# Redesigning a minibinder for a JAB domain-containing protein

The target is a JAB domain-containing protein from the TACK group.

Target sequence: MFFGKKKTQTRIPVRRMVVLARQAADGVITYAKSCHPNEGILILQGKHKENTTFITGLVIPPFSTHGPFYSGFSGYELPFDLSYIGTVHSHPSGSMRPSLEDLHNYFGVVSLIISHPYDYQTISAFDRNGNSLDLEISAE

Starting binder sequence: QPLTSFARQLVEHSRAIFNYVMKLEENAGPLRGTREWRREYRAARQYLRILMRALRLENPEAYREVMREFAEYRRRRAQ

Structure prediction before any mutation:
């Protein structure tokens, strides 16, 4: 199965596994670097099956402003899509943990954080309660 | 070479934001310099800068093509 059978069910809770496609991880790193020193956010595409969440794509959210001038940009809205399973955002500070605001604004079934200096080792995954999830970056 | 999905999105969003920045510049008139206009203009330009930096890193050839497209538009408008 996806998890090694190192232990019986009676001792250690099984944490949900997140599998992040390599090309998606690379896109996250690129985007976070481009946003620095500002926070960036992307929508994650994938699927969730059983105890594993698969992330295979990225969606750039629509540019959102709060001024009267933005009404002329309405033609590019984010359509409803069942593949939109979560978000990733960057922490320019280097913090690898979600803030209270991050948990309040949680979307979907997975949240990734990529922290400065923005590398594979600084990507972390969390559930909606802020609990760490196991993260693996696949070769694909 | 066809663009990856992410690179294609970077191009599409960059074009959309560039057009919006051009509209803000062209339609500013009496609104130019207001607090609302300055905030919107800075936000749009910053977003465009972010997208273009990401595009440069993701696909330098596509970046150069889009930069040429934007520069040509600005030259024609300045006439």

All structures and binding effects here are computed predictions, not measurements.

## 1. I17F and E40I

The binder's I17 rests against target F63, while its E40 hydrogen-bonds to target T65 and lies beside F69. What happens when both become larger or more hydrophobic?

The modelled interaction gets weaker. F17 still meets F63, but I40 has no lasting partner. The binder shifts, and its H13 loses a hydrogen bond to the backbone of target I60. Either mutation could be responsible, and the starting design remains the running best.

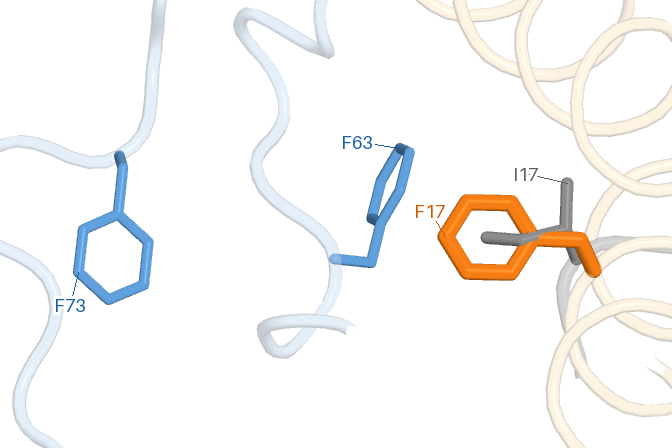
I17F near target F63 and F73, with the old side chain in gray, the new one in orange and target residues in blue. Here and below, any dashes link polar atoms that lie close in one sampled model; only those that persist from model to model count as bonds in the text.

## 2. E72A

E72, in the binder's third helix, has no regular contact with the target. Does trimming it to alanine matter?

Predicted binding stays about the same. A72 is also out of contact, which probably explains it, and the mutation is not kept.

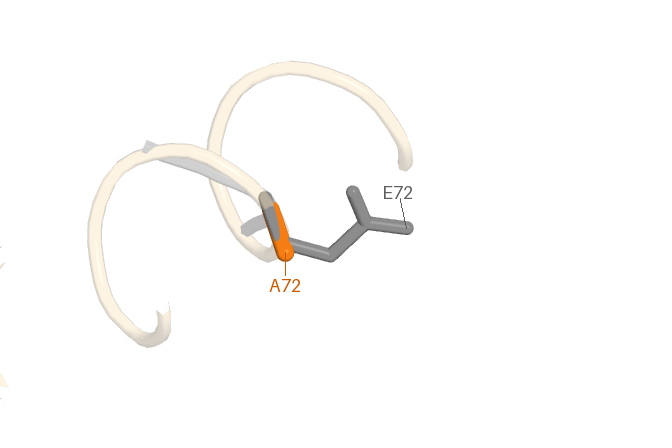
E72A, with no target residue near enough to draw.

## 3. Q9V and E36W

The binder's Q9 hydrogen-bonds to the backbone of target L58 and I60, and its E36 grazes target F69. Can valine and tryptophan take their places?

The pair is predicted to weaken binding sharply and is dropped. No reliable binding arrangement emerges. Valine's side chain cannot form glutamine's hydrogen bonds, a likely cause, although the tryptophan may contribute.

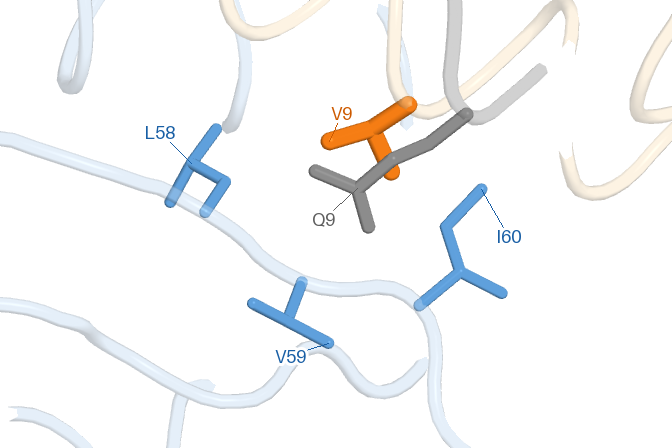
Q9V beside target L58, V59 and I60.

## 4. L31M and I50T

Binder L31 touches target F69, and binder I50 sits against target S34 and C35. How do a flexible methionine and a smaller, polar threonine fare?

The modelled interface is about as good as before, so neither is adopted. Both new side chains reach the same neighbours, suggesting some tolerance here, though the backbone hydrogen bond from position 50 to S34 is no longer seen.

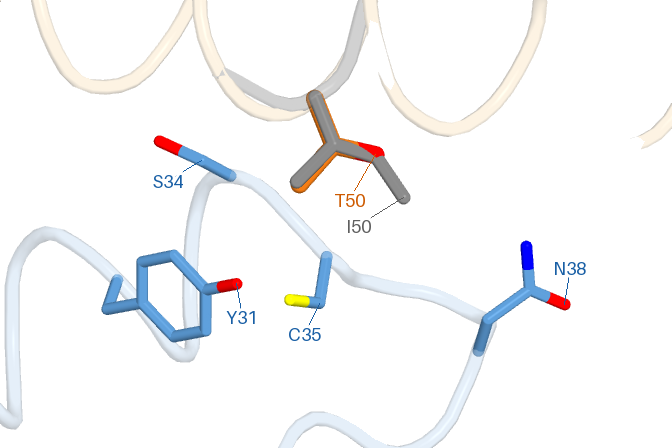
I50T with target Y31, S34, C35 and N38.

## 5. E36Y and Q46H

Binder E36 and Q46 only brush target F69 and N38, respectively. What do ring-bearing side chains do here?

Predicted binding hardly moves, and the running best stands. H46 hydrogen-bonds to N38, but Y36 finds no partner, and binder L24, L31 and W37 leave F69. Gain and loss may cancel, or neither may matter much.

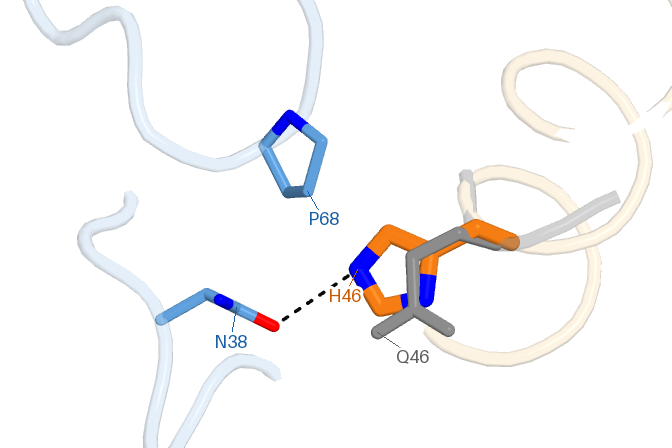
Q46H near target N38 and P68.

## 6. F6I and I17M

Binder F6 nestles among target G27, Y31, L42, L58 and I60, while binder I17 meets target F63. Will other hydrophobic residues serve?

The design is predicted to bind far worse and is discarded. The model cannot place it with confidence. Isoleucine may fill the ring's hydrophobic pocket poorly, but this step cannot separate that from the effect of M17.

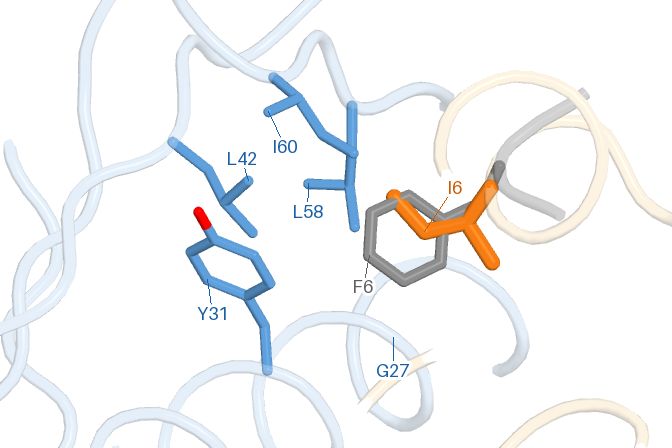
F6I among target G27, Y31, L42, L58 and I60.

## 7. Y20H and L57E

Binder Y20 lies against target F63, F69 and Y70 and hydrogen-bonds to the F69 backbone. Binder L57 touches target T30. What follows when both become more polar?

The modelled interface improves, making this the running best. The binder shifts, leaving H20 just grazing F63 and E57 just grazing T30. Binder A16 parts from target F73, and binder L24 and L31 from F69. These losses do not explain the gain, and neither mutation can be credited alone.

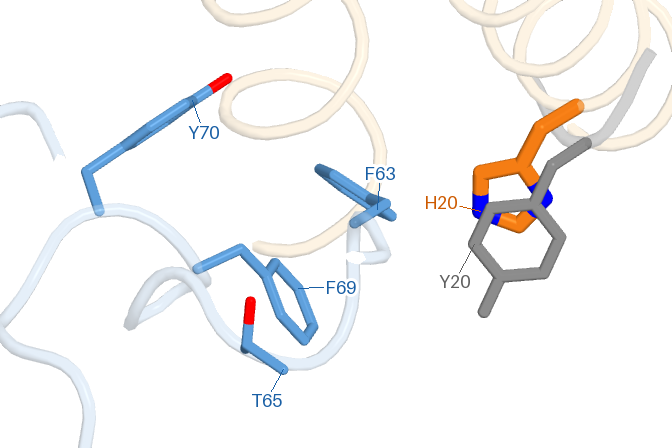
Y20H with target F63, T65, F69 and Y70.

## 8. F6W and H13Y

Binder F6 occupies the pocket by target Y31, and binder H13 rests on target I60, hydrogen-bonding to its backbone. How do larger rings fare?

They are predicted to diminish binding greatly and are not kept. No dependable complex forms in the model. Tryptophan may crowd the pocket, tyrosine may be unable to reproduce histidine's hydrogen bond, or both.

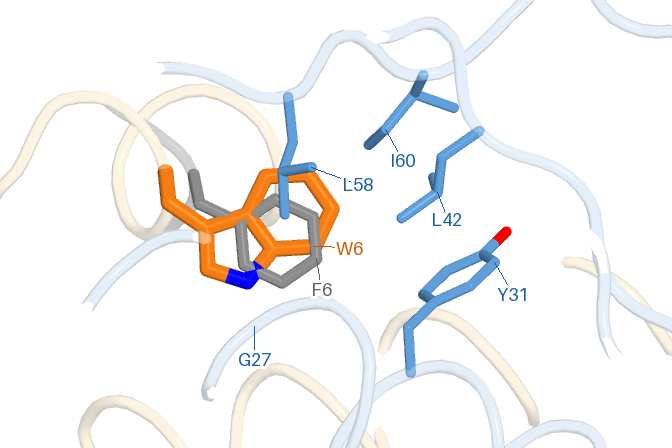
F6W among target G27, Y31, L42, L58 and I60.

## 9. A43M

Binder A43 makes only glancing contact with target F63. Does a longer side chain change things?

The modelled interaction is essentially unchanged, and alanine stays. M43 skims target F63, G67 and P68, probably burying little surface. Binder Y47 gains a hydrogen bond to the target P61 backbone and binder L51 meets target I60, with no net benefit.

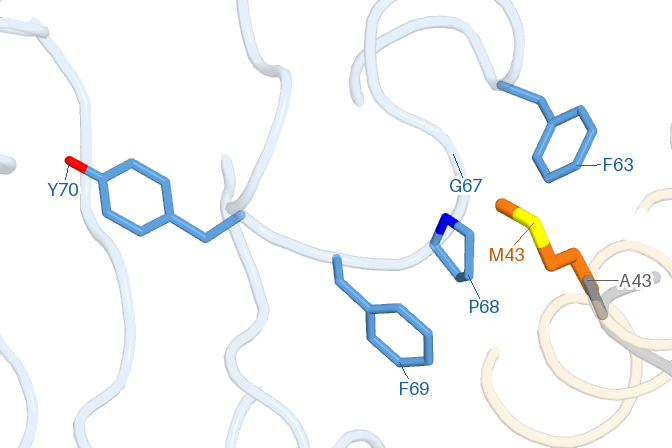
A43M near target F63, G67, P68, F69 and Y70.

## 10. R53N

Binder R53 lies along target S34 and hydrogen-bonds to its backbone. What if a short, neutral asparagine replaces it?

Predicted binding holds roughly level, and the mutation is not carried forward. N53 loses the hydrogen bond and only brushes S34, so that bond appears dispensable.

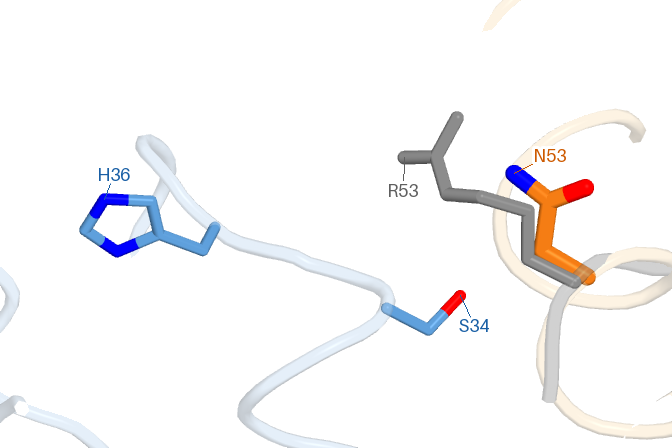
R53N beside target S34 and H36.

## 11. A54L and E58S

The backbone of binder A54 hydrogen-bonds to target S34, and binder E58 lightly touches target T30. What comes of enlarging one and shrinking the other?

The modelled interface deteriorates severely, so the pair is dropped. The binder has no trustworthy placement. A backbone hydrogen bond requires a close approach, which leucine might obstruct, though S58 could also play a part.

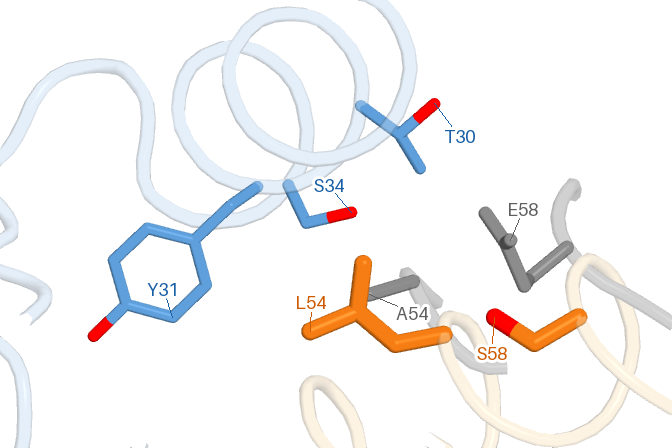
A54L and E58S near target T30, Y31 and S34.

## 12. F6L

Binder F6 touches target G27, Y31, L42, L58 and I60. Can leucine, as the only mutation, do the same job?

The modelled interaction gets weaker, and phenylalanine stays. L6 keeps G27 and I60 but loses Y31, L42 and L58. Together with the isoleucine and tryptophan variants, this suggests that the pocket selects for size and shape as well as hydrophobicity.

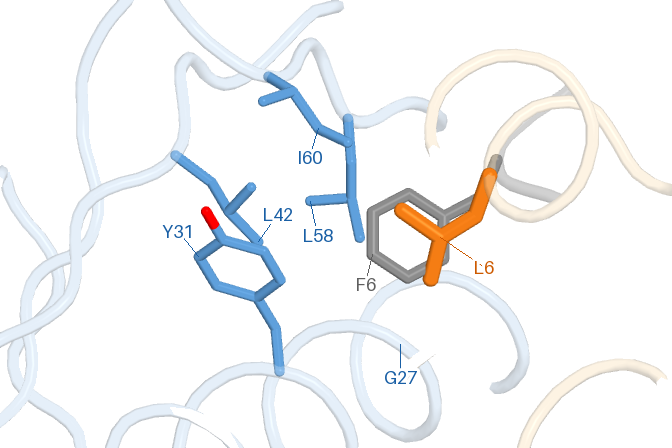
F6L among target G27, Y31, L42, L58 and I60.

## 13. E40D

In the running best, binder E40 merely grazes target F63. Does shortening it while keeping its charge make a difference?

The mutation is predicted to strengthen binding and joins the running best. D40 has no persistent contact with the target, so the contacts leave the gain unexplained.

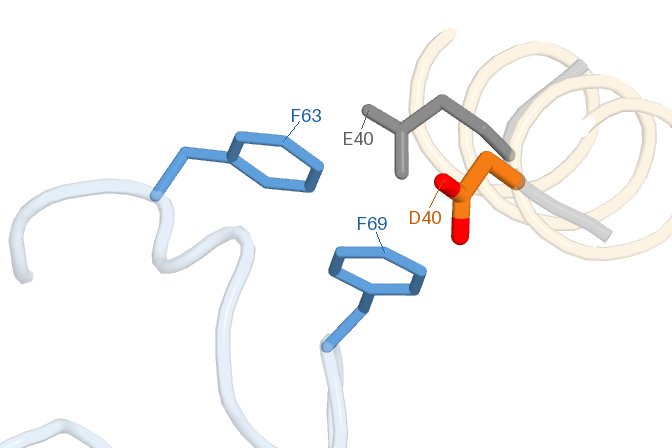
E40D near target F63 and F69.

## 14. P30R and Y47Q

Binder P30 makes no stable contact, while binder Y47 now leans on target F63 and Y70. What do arginine and glutamine bring?

Together they are predicted to boost binding, and both enter the running best. R30 stays clear of the target, and Q47 lies against F63 and F69. Binder A44, I50 and L51 gain contacts with target F63, Y31 and I60, respectively. Removing tyrosine's bulk may let the second helix settle closer, although replacing proline could also matter.

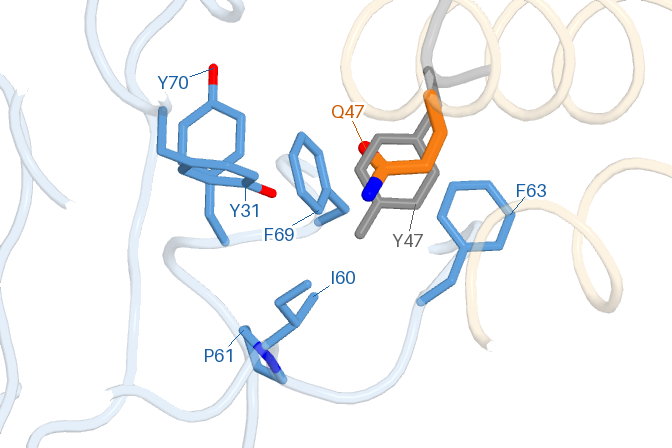
Y47Q with target Y31, I60, P61, F63, F69 and Y70.

## 15. L10Q

Binder L10 sits against target I60. Can a polar side chain of similar size stand in?

This variant is predicted to bind much worse and is set aside. The model finds no convincing way to dock it. Glutamine probably puts an amide where I60 needs a nonpolar neighbour, and burying an amide without hydrogen-bond partners is costly.

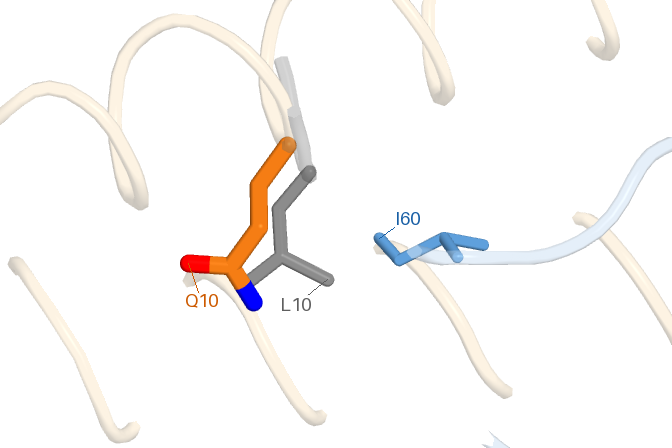
L10Q beside target I60, with the variant overlaid on the earlier design's pose.

## 16. A54L

Binder A54 still hydrogen-bonds through its backbone to target S34. How does leucine fare here with E58 left alone?

The modelled interaction gets far weaker, so alanine remains. Again no credible complex appears. A54L is therefore enough by itself in this design, probably because there is too little room against the target's helix.

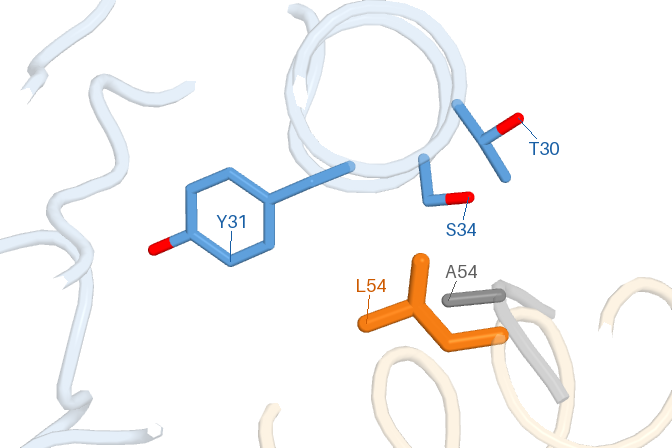
A54L near target T30, Y31 and S34.

## 17. L31G and D40A

Binder L31 no longer holds any contact, and binder D40 at most brushes target T65. What happens when both are cut back?

Predicted binding is little changed, and neither mutation is kept. G31 and A40 make no lasting contacts. Position 40 thus seems not to need a negative charge, and shortness may matter more.

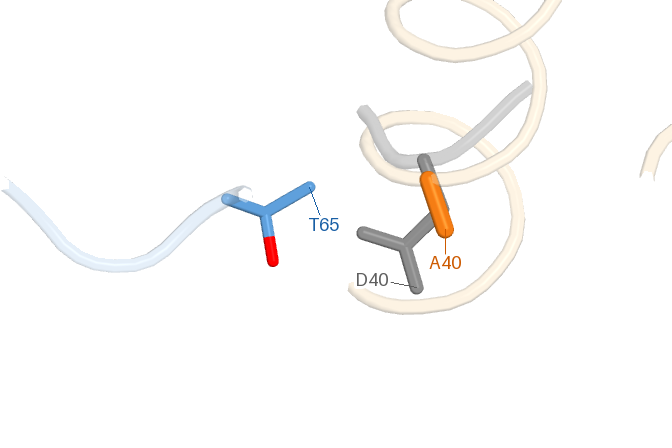
D40A near target T65.

## 18. R39L and E58D

Binder R39 skims target T65 and H66, and binder E58 skims target T30. Do leucine and aspartate alter the picture?

The modelled interface neither improves nor deteriorates noticeably, leaving the running best in place. L39 loses contact and D58 still grazes T30, so both positions look peripheral.

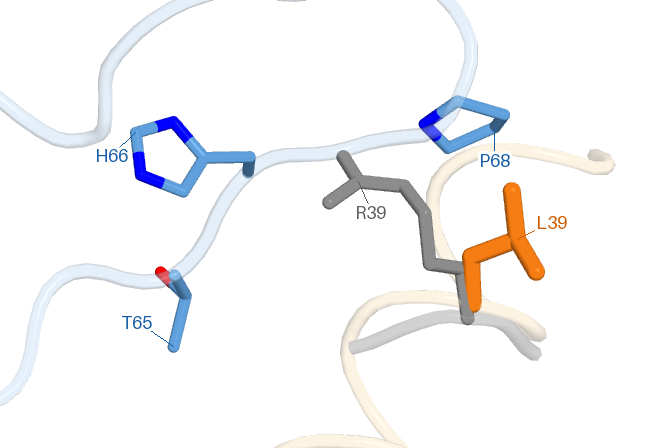
R39L near target T65, H66 and P68.

## What this target wants from a binder

The best design comes from step 14 and carries Y20H, P30R, E40D, Y47Q and L57E. It is predicted to bind far better than the start, with a confidently modelled interface.

Final binder sequence: QPLTSFARQLVEHSRAIFNHVMKLEENAGRLRGTREWRRDYRAARQQLRILMRALREENPEAYREVMREFAEYRRRRAQ

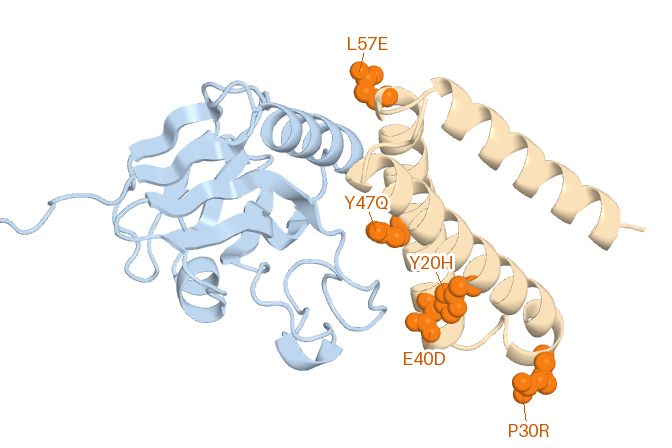
The final complex, with the target in pale blue, the binder in pale orange and side chains that differ from the start as orange spheres.

The predictions favor a first helix anchored around target I60. Binder position 6 prefers phenylalanine in the pocket lined by target G27, Y31, L42, L58 and I60, and position 10 prefers nonpolar leucine to glutamine. Binder Q9 and H13 hydrogen-bond to the target backbone at L58 and I60 and look worth preserving, though each was changed only alongside another mutation.

On the second helix, the predictions favor a small residue at position 54, close to target S34, with binder I50 and L51 covering target Y31 and I60. Binder I17, A44 and Q47 meet target F63. In that region, the preferred designs have smaller polar residues at 20 and 47, each introduced as part of a pair, and a short side chain at 40.

The main things to avoid are bulk at binder position 54, polarity at 10 and reshaping the ring at 6. Extra contacts along the target's loop from T65 to Y70 bring no clear predicted benefit.